Mutations in a minibinder designed against ribosome maturation factor RimM

The target was ribosome maturation factor RimM from Bacteroidota, with the sequence: MENAIENRIPIHVDLEPNRDEVYSGICLKENSEVFIFICFNDEKKEYDGYAILRSQEIEKYRYWDNEELSDIKNNNYKDFLNKLPLGEMNSFQDCLVKLKEKELIAIFTSDDNDSYYVGKIKNISDKKVTLKLLSESSEWLDDIEIVIDDITYIGFDSSYEKKLIKNVLQRS

The starting minibinder had the sequence: MTDEEIEREIRRGRALFLRARAVVRTGADISLISDEDVEQLRRDVAFLREIGAPRDHSYNGLAMKVRGLLYKIREARKEAAAR

Predicted starting complex, target first:
């Protein structure tokens, strides 16, 4: 992993086999608890936003092959460098605290329901995060509590979140 | 497309996903997943993101799972070919 971070080598990251989750992008930071990366959008063939994974949930990773590298339409990863306070993002809890500053995040829980939530962090305790949900039509919904240990993926600052927030601002 | 047609298409896609996932998870012969199945799974990812997700965010989660499965199918095919 250290070589991939240093040389900005894109990787595929497999989570535990039963989670059916594979993520792709450039790793910015990895320690015993958190894995933070620039997300690759496979549809646009370019980088878009960031994500945080649990390092303990990662089963394996591999470098992209030459065919995958040749498919990149816009190698825009440099636009995402030096934007995050990585020195303060050392645990899953630390990351959630920093993400309270964001207007919107996406959370995926790989439980039996395969739940995907979009919202703003309202409160963080030792075991739970309270998320004020935002609907697909950019309407604020009720709060929900999410068990932090059930979270496998947190996404932020992608075009998806930005579009939803833009619609909120235009509605008001 | 009507809401009924969208729901039907998502149910068909989920059934394909579950069958293909079972092949991968059990380590069964990867040739049980045809090239046509793989192409349909790719179309299903696009459908979930473009048609599903604007109606329900949870379809982004399902799309992430299907994309992960497609990656695992590709890796399993490489391993089978190497043998």
């Amino acid at each position: 992993m250290e070589n991939a971070i240093e040389n900005r080598i894109p990787i595929h990251v497999d989570l535990e086999p039963n989670r059916d989750e594979v993520y792709s992008g450039i790793c910015l930071k990895e320690n015993s608890e958190v894995f933070i990366f620039i997300c690759f959008n496979d549809e646009k063939k370019e980088y878009d936003g960031y994500a945080i994974l649990r390092s303990q949930e990662i089963e394996k990773y591999r470098y992209w092959d030459n065919e995958e590298l040749s498919d990149i339409k816009n190698n825009n990863y440099k636009d995402f460098l030096n934007k995050l306070p990585l020195g303060e993002m050392n645990s899953f809890q630390d990351c959630l605290v920093k993400l309270k500053e964001k207007e919107l995040i996406a959370i995926f829980t790989s439980d039996d329901n395969d739940s995907y939530y979009v919202g703003k962090i309202k409160n963080i305790s030792d075991k739970k995060v309270t998320l004020k949900l935002l609907s697909e039509s950019s309407e604020w919904l009720d709060d929900i509590e999410i068990v932090i240990d059930d979270i496998t993926y947190i996404g932020f600052d992608s075009s998806y979140e930005k579009k939803l927030i833009k619609n909120v601002l235009q509605r008001s | 497309m009507t809401d009924e047609e969208i729901e039907r298409e998502i149910r068909r896609g989920r059934a394909l996903f579950l069958r293909a996932r079972a092949v991968v998870r059990t380590g069964a012969d990867i040739s049980l997943i045809s090239d046509e199945d793989v192409e349909q799974l790719r179309r299903d990812v696009a459908f979930l993101r473009e048609i599903g997700a604007p109606r329900d965010h949870s379809y982004n989660g399902l799309a992430m799972k299907v994309r992960g499965l497609l990656y695992k199918i590709r890796e399993a095919r490489k391993e089978a070919a190497a043998r």

All structures and binding outcomes described here were computed, and none was measured in an experiment.

The first variant introduced R55P+S58T+K72L into the starting binder, which served as the initial template. Binder R55 and S58 only grazed target E136 and Y116, respectively, while K72 lay against target V22 and hydrogen-bonded to the P17 backbone. Predicted binding was weaker, and the template was kept. No reliable complex was obtained; proline may have disturbed helix 2, or leucine may have lacked a useful polar tip.

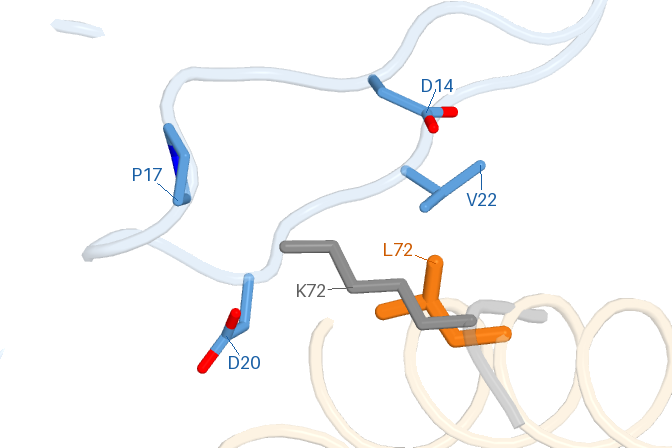
K72L near target D14, P17, D20 and V22, with the old side chain in gray, the new one in orange and target residues in blue. Here and below, any dashes link polar atoms that lie close in one sampled model; a bond that most other predictions lack is treated as absent in the text.

N60H+G61F altered neighboring positions in helix 3. Binder N60 touched target Y116 and hydrogen-bonded to Y160, and G61 hardly reached target F108 and Y116. The pair gave a predicted gain and became the template. H60 rested against both tyrosines, and F61 against target E21, F108 and Y116. The rings probably covered an aromatic patch that glycine had left open, although neither mutation was tested alone.

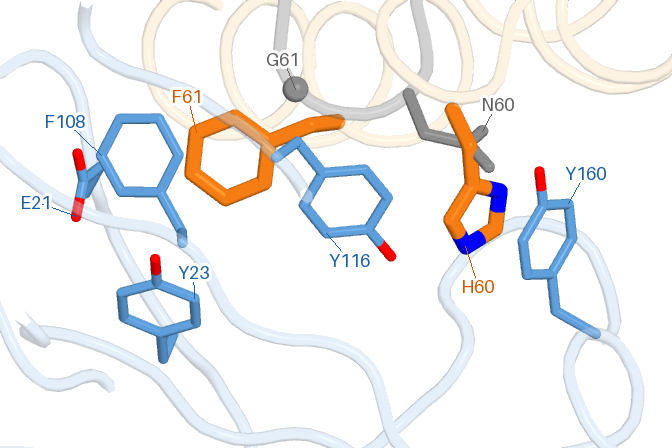
N60H+G61F beside target E21, Y23, F108, Y116 and Y160.

In F17Y+R55Y+F61D, the replaced binder residues were F17, which touched target D20, R55, at the fringe of target E136, and the newly installed F61. Computed binding went down, and the variant was dropped. Y17 added a hydrogen bond to D20, and Y55 made only glancing contacts. D61 still met target F108 and Y116 but lost E21, and a small charged group plausibly suited this aromatic patch less well.

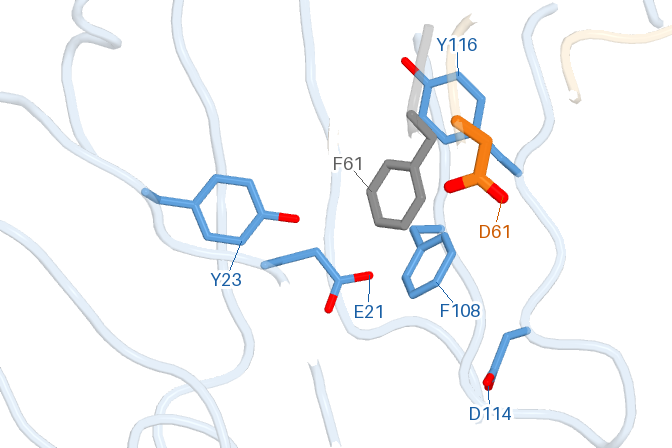
F61D among target E21, Y23, F108, D114 and Y116.

R49K exchanged a helix 2 arginine that lay against target E43 and formed a salt bridge with it. Predicted binding was essentially unchanged, so the template retained arginine. Lysine preserved both interactions, suggesting that either positive side chain could serve here.

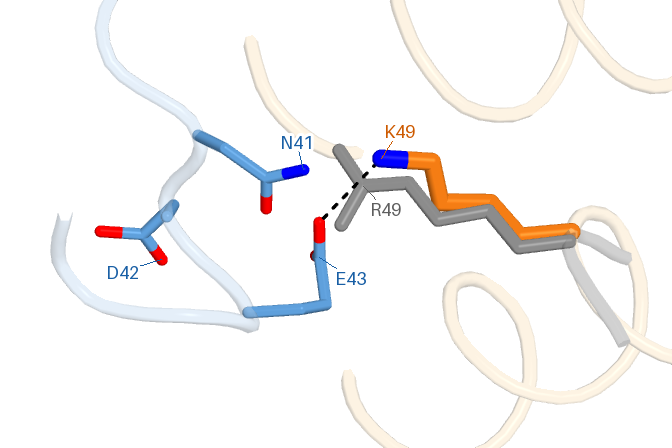
R49K next to target N41, D42 and E43.

H57V replaced a helix 3 histidine surrounded by target Y116, V118, S135, E136, Y160 and L164, with hydrogen bonds to Y160 and the L134 backbone. The result was a large predicted loss, and H57 stayed. The variant could not be placed reliably on the target. Valine is shorter and has no side-chain hydrogen-bonding groups, so it probably could neither fill the pocket nor satisfy its polar atoms.

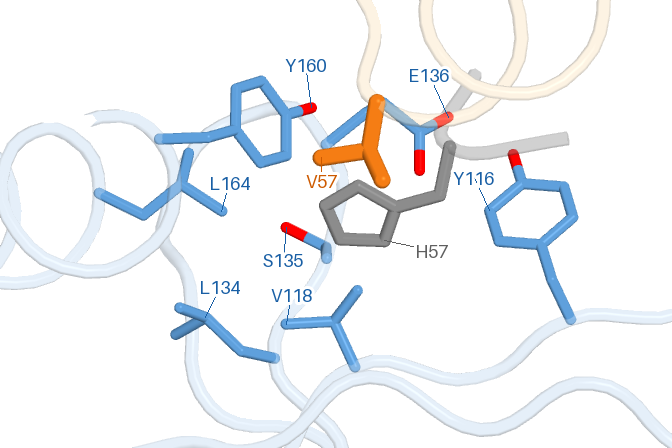
H57V with target Y116, V118, L134, S135, E136, Y160 and L164.

V45L+R67Q+E75K combined a position that had no stable target contact, V45, with binder R67 and E75, which formed salt bridges to target D42 and R62, respectively. The combination was expected to hurt binding and was not adopted. L45 remained out of contact, and Q67 touched D42 without the charge pairing. K75 found target D14 but sat near the positive target residues K60 and R62, a repulsion that may have contributed to the loss.

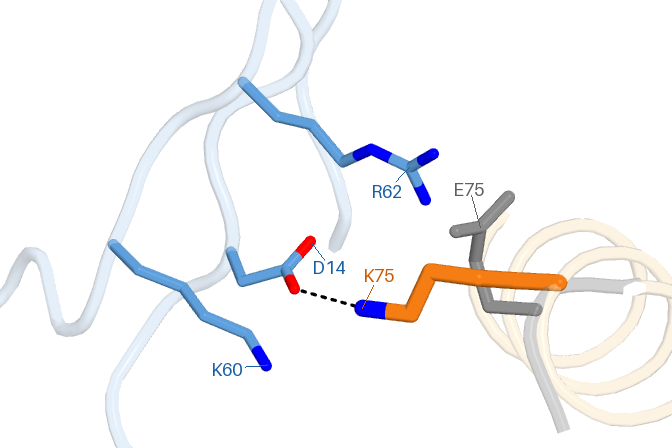
E75K near target D14, K60 and R62.

V45A+A53V+E75Q changed binder V45 and E75 again, together with A53, which rested against target Y160. Predicted binding was much weaker, leaving the template in place. No dependable bound structure emerged. Valine may have crowded Y160, and glutamine could not form the salt bridge to target R62, but these effects were not separated.

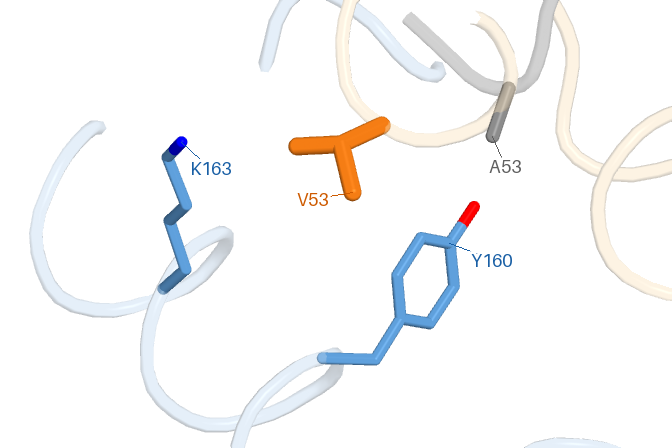
A53V beside target Y160 and K163.

A46R+Y71H+K72R spanned helices 2 and 3. Binder A46 skimmed target E43; Y71 touched target H12, V22 and R62, hydrogen-bonding to the last; and K72 now contacted target V22 and the R19 backbone. Computed binding went up, and all three mutations were carried forward. R46 made no lasting contact, while H71 kept H12 and V22 and hydrogen-bonded to target D42. R72 kept V22, paired with target D14 and hydrogen-bonded to the L15 and P17 backbone. Arginine's broad, positive tip seemed well matched to these groups, though the gain belonged to the set as a whole.

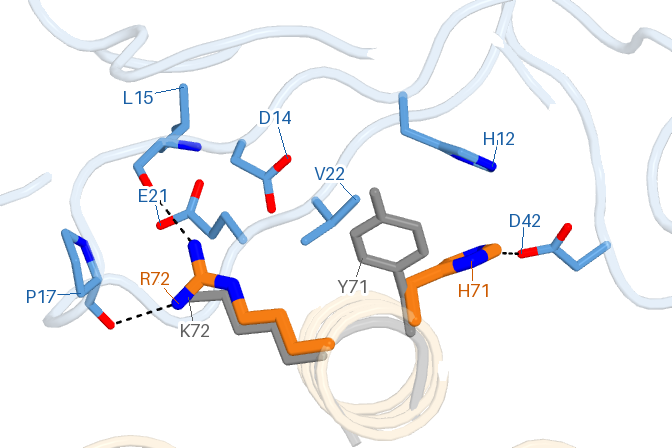
Y71H+K72R with target H12, D14, L15, P17, E21, V22 and D42.

F61Q+R72E replaced binder F61, then in contact with target E21, F108, Y116 and Y153, and R72, the partner of target D14. Predicted binding was sharply reduced, and the variant was discarded. Its position on the target was uncertain. Loss of the aromatic ring and placement of a negative charge near D14 could each have been responsible.

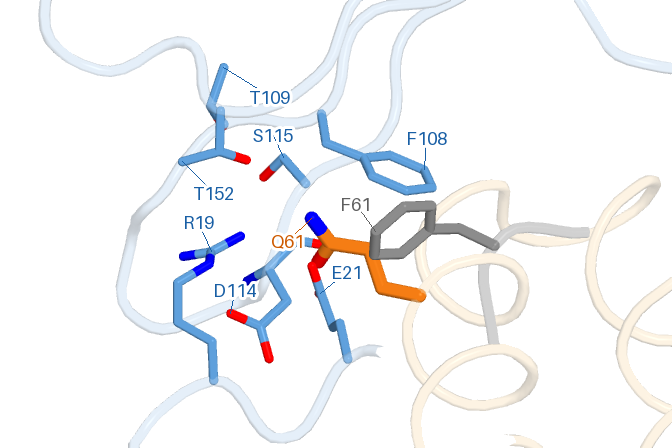
F61Q with nearby target residues, including E21, F108 and D114.

R72A alone shortened the binder side chain that reached target D14, V22 and the L15 and P17 backbone. This produced a predicted loss, so R72 was retained. Alanine only brushed V22, and the salt bridge between binder R21 and target D20 also disappeared. Consistent with the leucine and glutamate variants, the position appeared to need a long, positive hydrogen-bond donor.

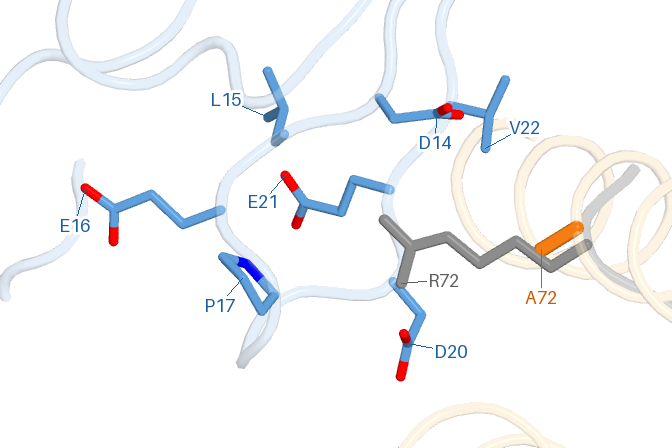
R72A near target D14, L15, P17, D20 and V22.

R21K+G68M involved binder R21, in helix 1, which formed a salt bridge with target D20, and G68, which made marginal contact with target D20 and V22. Computed binding fell steeply, and the template stood. No trustworthy complex was modelled. Since lysine preserved the charge, crowding by methionine where there had been no side chain was a plausible but unproven cause.

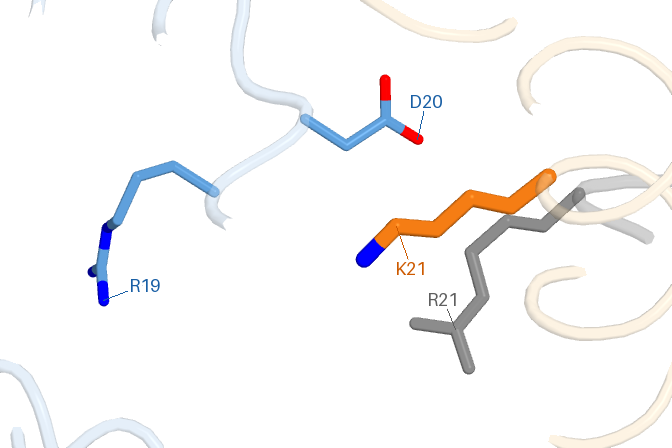
R21K beside target R19 and D20.

R25K+R55F+R74Q replaced three binder arginines. R25 paired with target D20 and hydrogen-bonded to the N18 backbone, R55 lay at the edge of target E136, and R74 formed salt bridges with target D65, E67 and E68. The variant was expected to hurt binding considerably and was set aside. Neither K25 nor Q74 held a stable contact, and F55 remained peripheral. The loss probably reflected weaker anchoring at these separate acidic sites.

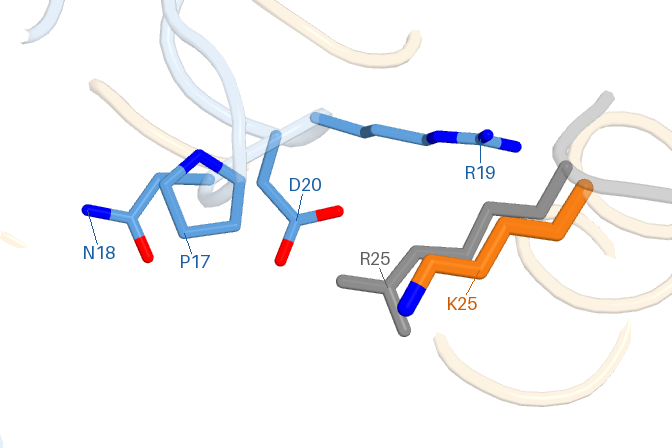
R25K near target P17, N18, R19 and D20.

H57Y placed a larger ring at the binder position that contacted target Y116, V118, Y160, L164 and the L134–E136 segment. Predicted binding was far weaker, and histidine was kept. Y57 hydrogen-bonded to the backbone of that segment but no longer met Y160 or L164, and binder F61 lost target Y116 and Y153. Together with H57V, this suggested a pocket fitted to the size and hydrogen-bonding geometry of histidine.

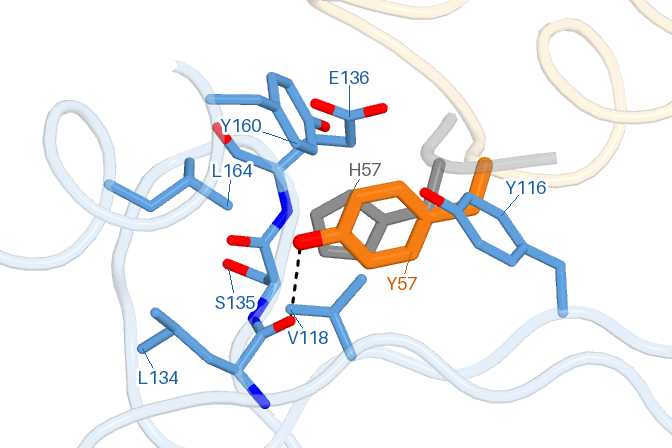
H57Y with target Y116, V118, L134, S135, E136, Y160 and L164.

R67E reversed the charge of a binder residue that lay against target D42 and, in this template, formed a salt bridge with target E43. Predicted binding improved, and the variant became the template. E67 still touched D42 despite their like charges, while binder R46 came to rest on E43 and R49 gained a hydrogen bond to target N41. The contacts of E67 itself did not explain the gain, although the adjustment of those arginines may have contributed.

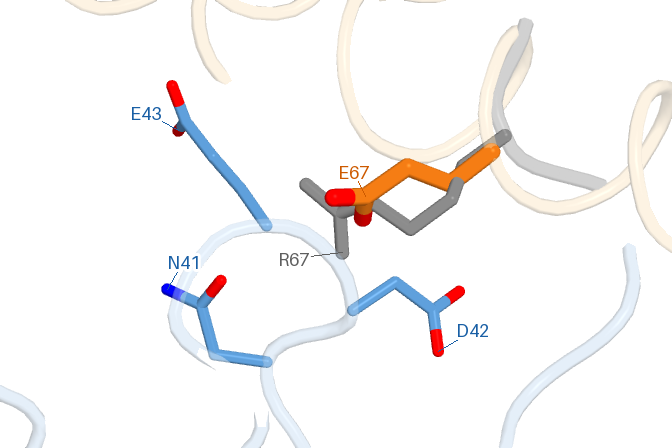
R67E next to target N41, D42 and E43.

S58K+H71L+K78Y changed binder S58, which scarcely reached target Y116, H71, which touched target H12 and V22 and hydrogen-bonded to D42, and K78, the partner of target D65. Computed binding stayed about level, and the template was retained. K58 remained marginal, L71 kept H12 and V22 but not D42, and Y78 had no persistent contact. The lost polar interactions therefore seemed dispensable, unless the mutations offset one another.

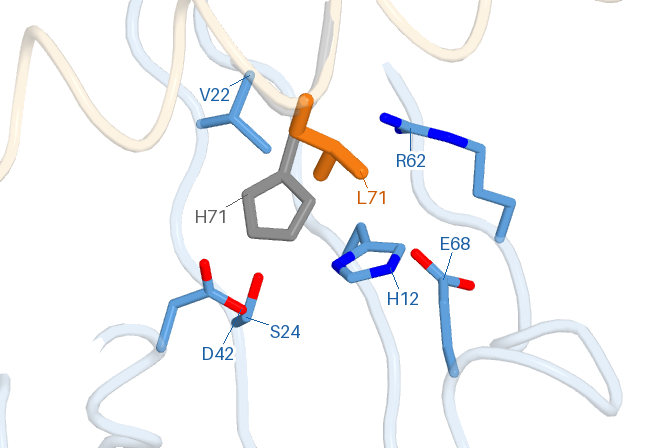
H71L among target H12, V22, S24, D42, R62 and E68.

The best design overall carried A46R+N60H+G61F+R67E+Y71H+K72R. Its modelled interface was confident, and its predicted binding was much stronger than that of the starting binder. Its sequence was: MTDEEIEREIRRGRALFLRARAVVRTGADISLISDEDVEQLRRDVRFLREIGAPRDHSYHFLAMKVEGLLHRIREARKEAAAR

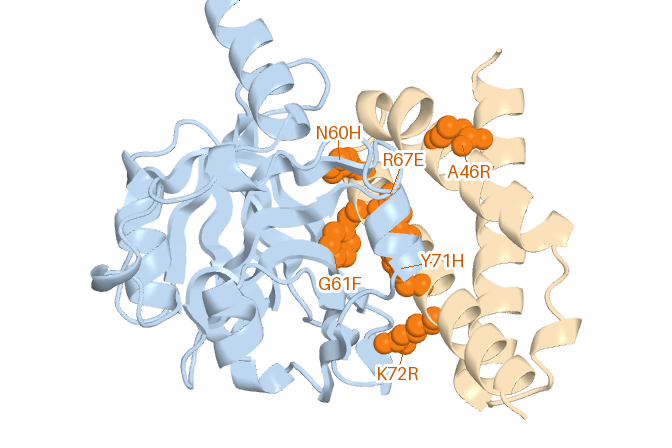
The final complex, with the target in pale blue, the binder in pale orange and side chains that differ from the start as orange spheres.

Overall, the predictions favored a binder that engaged the aromatic surface of RimM through helix 3 and paired with the surrounding charges. The clearest requirement was histidine at binder position 57, in the pocket formed by target Y116, V118, L134–E136, Y160 and L164. Beside it, H60 and F61 were favored as a pair over target F108, Y116, Y153 and Y160, where binder M64 also lay. Position 72 called for a long positive side chain, best represented by arginine, which reached target D14, D20 and V22 in the final model.

Around this core, the predictions supported keeping binder R21 and R25 at target D20, R74 at target D65, E67 and E68, and E75 at target R62, although these were tested only in combinations. Position 49 accepted arginine or lysine opposite target E43, and position 71 appeared to tolerate histidine or leucine against target H12 and V22. Glutamate was preferred to arginine at binder position 67, so charge pairing alone was an incomplete guide. The predictions argued against valine or tyrosine at 57 and alanine at 72 and, less directly, against small polar or acidic residues at 61, leucine or glutamate at 72, and added bulk at 53 or 68.